Designing a minibinder against a Bacteroidota lysozyme

The target was a lysozyme from Bacteroidota, possibly a single domain of it: MKQTLKYLVLHCTATPEGRDVTAADIRRMHTSPKSAGGRGWSKPGYTDIIRLDGTVERIVDNNEDNFVDPWEITNGAKGYNAVSRHVVYAGGCDKNMNPKDSRTAAQKSAMAKYVRDFHAKHPNVKIIGHRDLSPDLNGNGVIEPYEWMKACPSFDVAAWLKEIGITQ

The starting binder was: DDDDDEEDMMNYMQLMDEMEDYMEDAIKKLMKKGDKADAKKMMKKYHKYKEKMKQMFLKGFDIESMEAFFKSFQ

A model of the two together, with the target as the first chain:
Amino acid sequence: MKQTLKYLVLHCTATPEGRDVTAADIRRMHTSPKSAGGRGWSKPGYTDIIRLDGTVERIVDNNEDNFVDPWEITNGAKGYNAVSRHVVYAGGCDKNMNPKDSRTAAQKSAMAKYVRDFHAKHPNVKIIGHRDLSPDLNGNGVIEPYEWMKACPSFDVAAWLKEIGITQ
Amino acid sequence: DDDDDEEDMMNYMQLMDEMEDYMEDAIKKLMKKGDKADAKKMMKKYHKYKEKMKQMFLKGFDIESMEAFFKSFQ
């Protein structure tokens, strides 16, 4: 049974800056058996990936309507996947695996277009970063850095949305 | 050599995801019970262990050593 789309969740692959990641790479990493170094999932974690050169590749089919059909579900955020669409960019760490907004100029342009097009079509769907889904430990309605389960997508999505002209 | 680095990276990332899932589930259960102080302590532990795992990976520890560390706090 499908549910109403509530979130677009922005992710990074948490891989070193300068290393490209393709849709095929994501499918292999997420759905290969654990014995082969994969996650063993039945579906990849994301709908689309934004490669280093700004190319947007579809990972899992999606009809882009206001619902999340069971066949569209991806495993990007436990507990939220039935109401979310996920988009990832290749990167998110420096060469020492520290979180970094590693988006290339092409990726920033592609992500801005992706998010603006999404928001125009789905004005009531919240656009957030993966770390924004972390537990709200102090109950104040704001997810602060000490509450992050991860730094993904390695930049402040709310601030970035303001920079690109999106009010939500 | 690049293939070996990719396999090591995939193994590391898989193990970090398993730790994250384990710790997130534990923290969310504590929050549901109203044990907010214990949830905060668990989150601090998680960040400490996450940093330790990253340092082990960067120093070239094998996946078995990192798995043993993860098991030691489950």

Nobody measured binding here; every structure and effect described was computed by a structure prediction model.

The first variant changed K to R at position 36, in the binder's second helix, where the lysine only grazed the target's L137. Predicted binding was stronger, and this became the baseline. The arginine hydrogen-bonded to the backbone of target D136 and L137, probably because its broad guanidinium group suits exposed loop carbonyls.

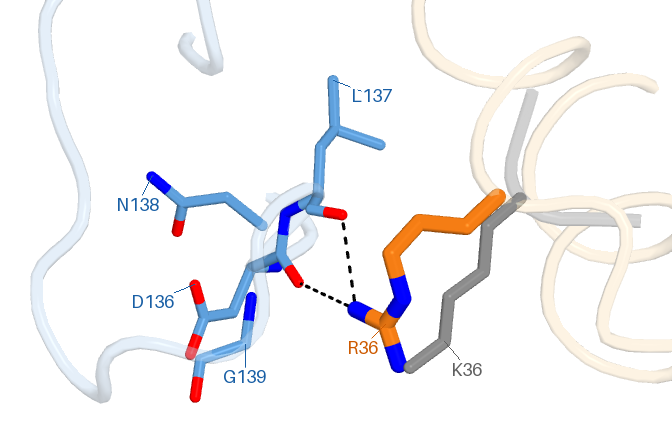
K to R at position 36 near target D136 through G139, with the old side chain gray, the new one orange and the target blue. Dashes in these pictures mark polar contacts in a single prediction; some don't hold up in repeat predictions, and the text doesn't count them.

Next came E to S at position 6 and M to Q at position 10, in the first helix. E6 had brushed target R19 and R28, while M10 rested on target M29. Predicted binding was essentially unchanged, so the baseline stayed. Both replacements touched the target only lightly, although glutamine still reached M29.

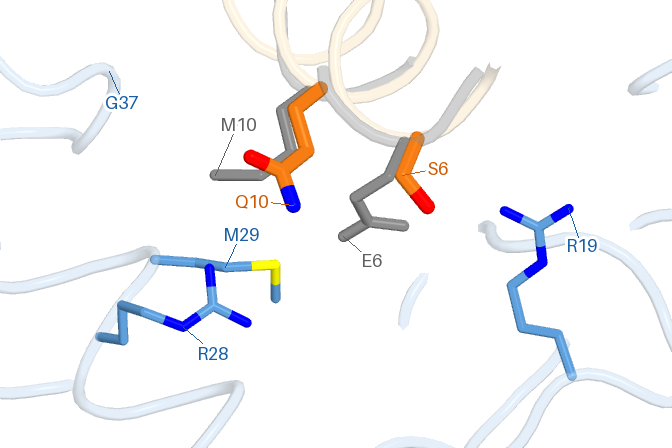
E to S at position 6 and M to Q at position 10, with target R19, R28, M29 and G37.

Another variant paired Q to R at position 14 with M to L at position 31. The glutamine had skimmed target K34, G38 and R39, and the methionine lay against target L137. The pair was predicted to improve binding and was kept. Leucine preserved the L137 contact, arginine packed along K34 and R39, and binder E18 gained a salt bridge to K34. A closer fit to that loop may have helped, but neither change was tested alone.

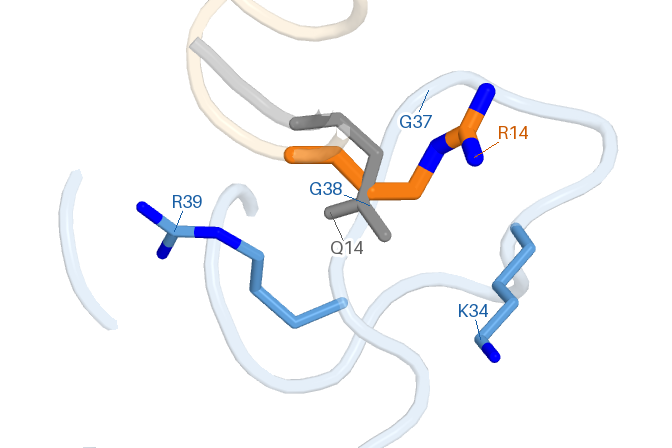
Q to R at position 14, with target K34, G37, G38 and R39.

In the second helix, H to Y at position 47 accompanied K to G at position 54. H47 had hydrogen-bonded to the backbone of target W148, while K54 packed on target M97 and hydrogen-bonded to N98. Predicted binding was much weaker, and both were discarded. Tyrosine kept the backbone bond, but glycine lost the N98 bond and most contact with M97. Glycine also tends to destabilize helices, making it the likelier cause, though the pairing left that open.

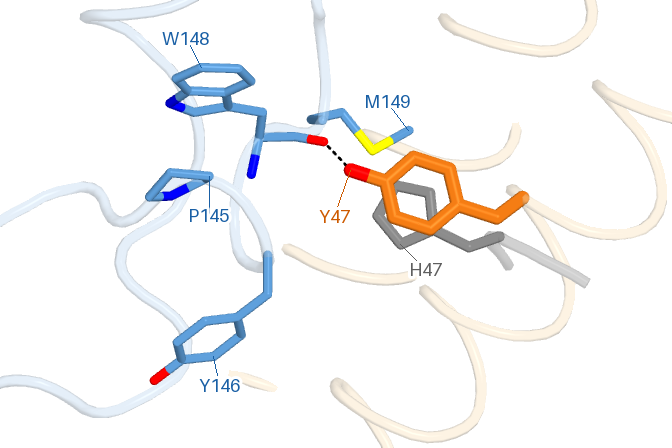
H to Y at position 47, with target P145, Y146, W148 and M149.

Then came Y to K at position 12 and L to D at position 58. The tyrosine had just reached target M97, and the leucine sat against target N96. This variant was predicted to impair binding severely and was dropped. Lysine found no lasting contact, aspartate hardly met N96, and binder M9 slipped off M97. Putting charges in place of two largely hydrophobic side chains may have unsettled this end of the interface.

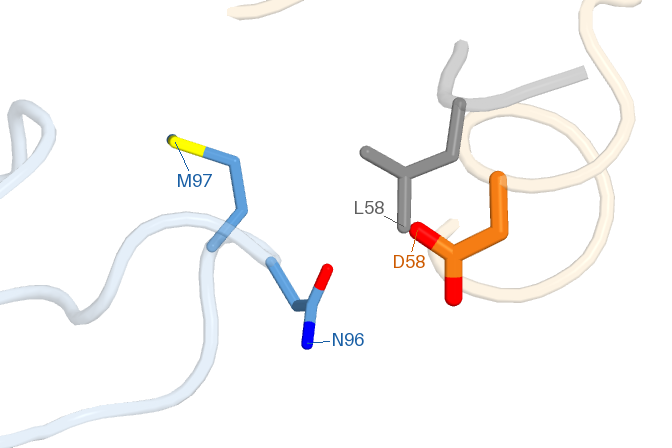
L to D at position 58, with target N96 and M97.

The next variant combined M to F at position 9 with M to Q at position 13. M9 had packed on target P16 and M97, and M13 on target T15 and M29. Predicted binding strengthened, giving a new baseline. Phenylalanine lay against T15 and M97, while glutamine hydrogen-bonded to the backbone of target T13 and A14. The ring plausibly covered nonpolar surface while the amide satisfied backbone groups that methionine could not, but their contributions were not separated.

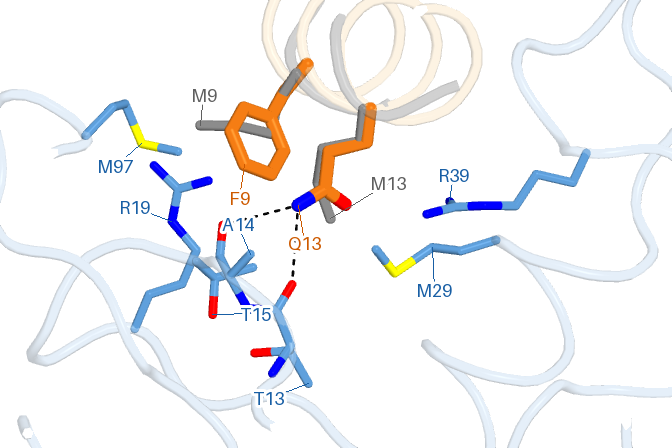
M to F at position 9 and M to Q at position 13, with target T13, A14, T15, R19, M29, R39 and M97.

M to T at position 10 replaced a side chain that by then touched target M29 and G37. The change was predicted to impair binding, so methionine stayed. Threonine packed on target G38 instead, and binder Q13 lost its bond to target A14. Short and branched, threonine probably lacked the reach toward M29 that methionine and the earlier glutamine shared.

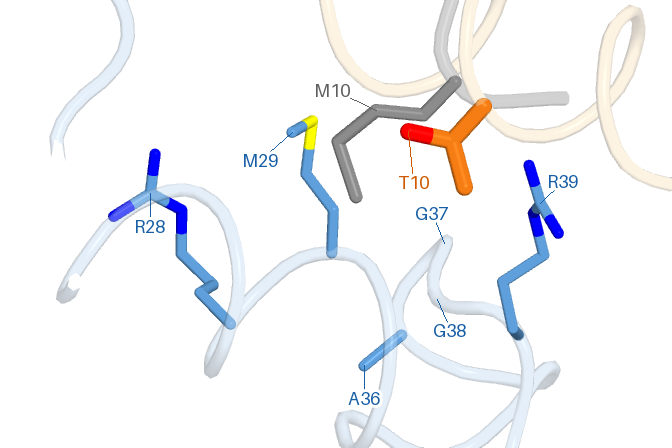
M to T at position 10, with target R28, M29 and A36 through R39.

E to I at position 7 altered a residue resting on target A36. Predicted binding held steady, and the baseline stood. Isoleucine only skimmed target A36 and G37, suggesting little to gain from a hydrophobic group there.

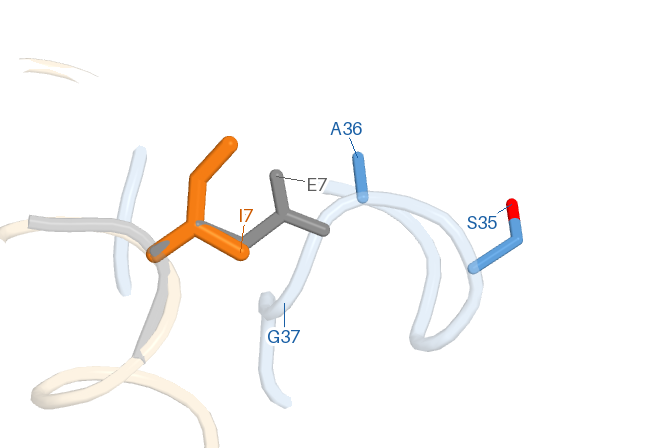
E to I at position 7, with target S35, A36 and G37.

M to H at position 43 was tried with S to D at position 65. M43 had nestled against target L137, E147, W148 and M149, whereas S65, in the third helix, had no regular target contact. Predicted binding was about the same, and neither was adopted. Histidine packed on L137 and E147 and hydrogen-bonded to the backbone of E147 and W148, perhaps offsetting lost packing. Aspartate stayed off the interface.

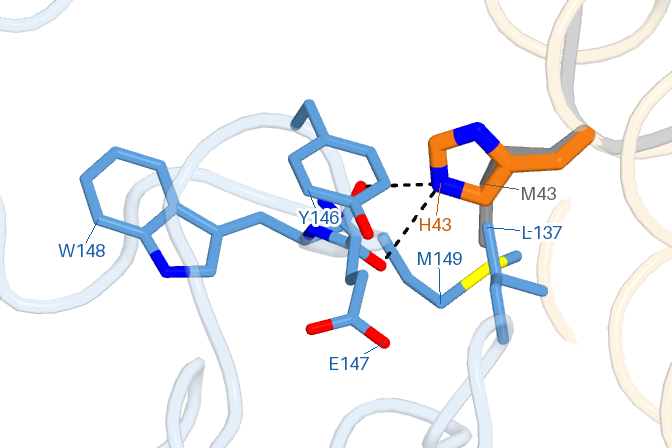
M to H at position 43, with target L137 and Y146 through M149.

K to S at position 50 replaced a lysine that hydrogen-bonded to the backbone of target M149. The predicted effect on binding was negligible, and lysine remained. Serine made no persistent contact, so that bond was apparently dispensable.

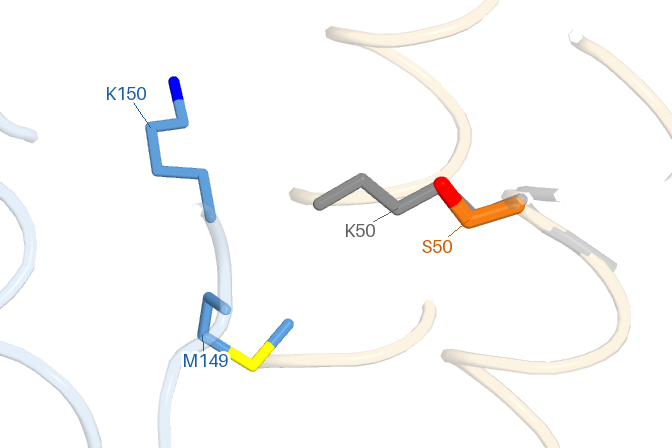
K to S at position 50, with target M149 and K150.

With K to L at position 28, the residue in question lay against target P135. Predicted binding hardly moved, and the baseline was retained. Leucine packed on the same proline, presumably doing what lysine's hydrocarbon stem had done.

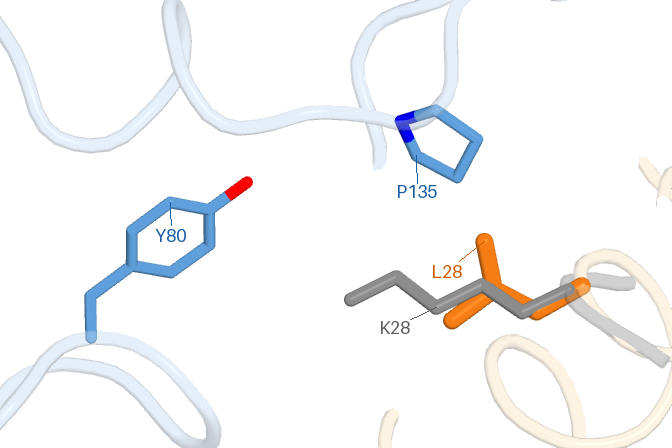
K to L at position 28, with target Y80 and P135.

R to D at position 36 replaced the arginine, which now bonded to the backbone of target L137 and packed on N138. Predicted binding weakened, and the variant was set aside. Aspartate scarcely reached L137, probably because it is short and cannot donate hydrogen bonds to carbonyls.

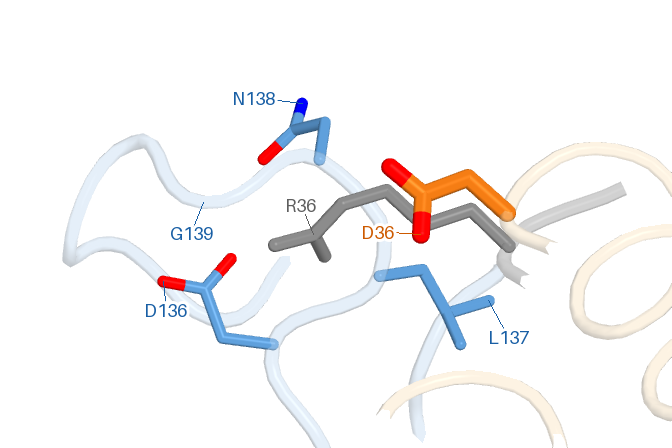
R to D at position 36, with target D136 through G139.

K to I at position 40 concerned another neighbor of target L137. It was predicted to leave binding much as before and was not carried forward. Isoleucine also packed on L137, suggesting that this contact needed carbon surface more than charge.

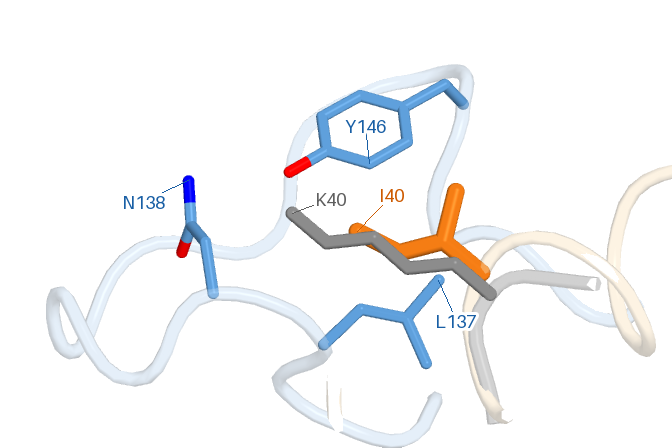
K to I at position 40, with target L137, N138 and Y146.

E to I at position 24 was then combined with R to W at position 36. E24 had rested on target M149, and R36 engaged target L137 and N138. Together they were predicted to impair binding, leaving the baseline in place. Isoleucine packed on target P135 and M149, while tryptophan touched L137 and N138 without the backbone bond. That loss could explain the result, though isoleucine may have contributed.

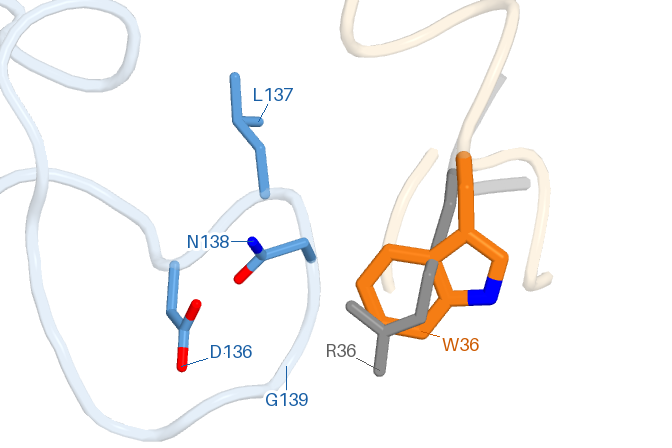
R to W at position 36, with target D136 through G139.

E to L at position 24 changed the same neighbor of target M149 on its own. Predicted binding stayed level, so glutamate was kept. Leucine reached target P135 as well as M149, but binder I27 and K28 lost packing on those residues, so contact seemed merely redistributed.

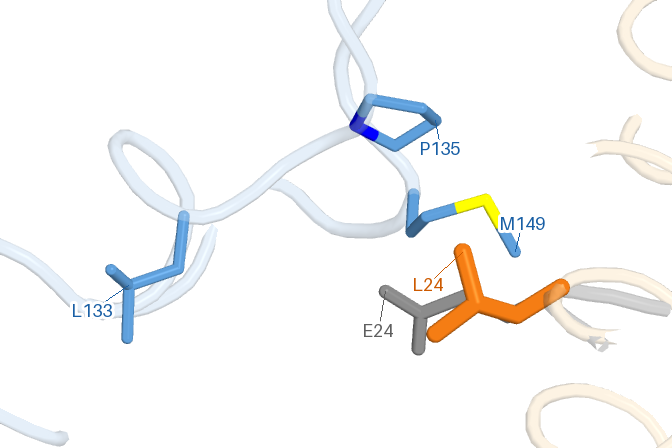
E to L at position 24, with target L133, P135 and M149.

The best design overall carried F9, Q13, R14, L31 and R36. Its modelled interface was confident, and its predicted binding was much stronger than the starting binder's: DDDDDEEDFMNYQRLMDEMEDYMEDAIKKLLKKGDRADAKKMMKKYHKYKEKMKQMFLKGFDIESMEAFFKSFQ

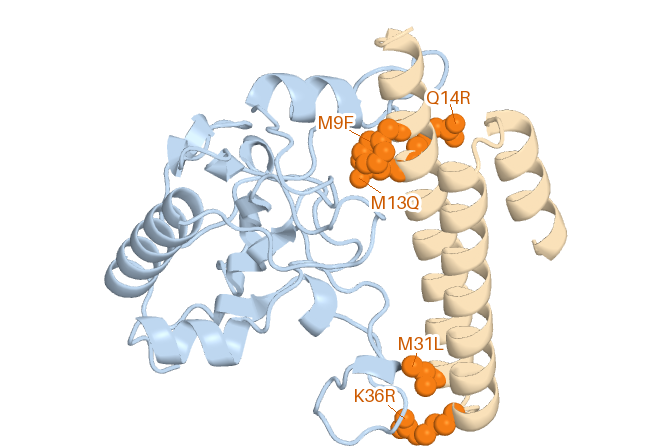
The final complex, with the target pale blue, the binder pale orange and the changed side chains as orange spheres.

For this target, the predictions favored nonpolar packing combined with hydrogen bonds to loop backbone. The clearest preference was arginine at binder position 36, reaching the backbone of target L137. They also favored, as pairs, an aromatic ring at 9 with an amide at 13 around target T13 to T15 and M97, and arginine at 14 along target K34 and R39 with leucine at 31 on L137. Position 10 suited a long side chain reaching target M29.

Binder M43, Y46 and H47 held the target stretch from E147 to M149, and K54 held M97 and N98. Acidic binder residues at 6, 17, 18, 20 and 25 met target R28, R39, K34, K150 and K78, respectively, although the acid at 6 appeared replaceable.

The predictions argued against aspartate at 36 and threonine at 10. They also disfavored isoleucine at 24 with tryptophan at 36 and, most strongly, tyrosine at 47 with glycine at 54, and lysine at 12 with aspartate at 58. Simply adding hydrophobic side chains at 7, 24, 28 or 40 brought no predicted gain.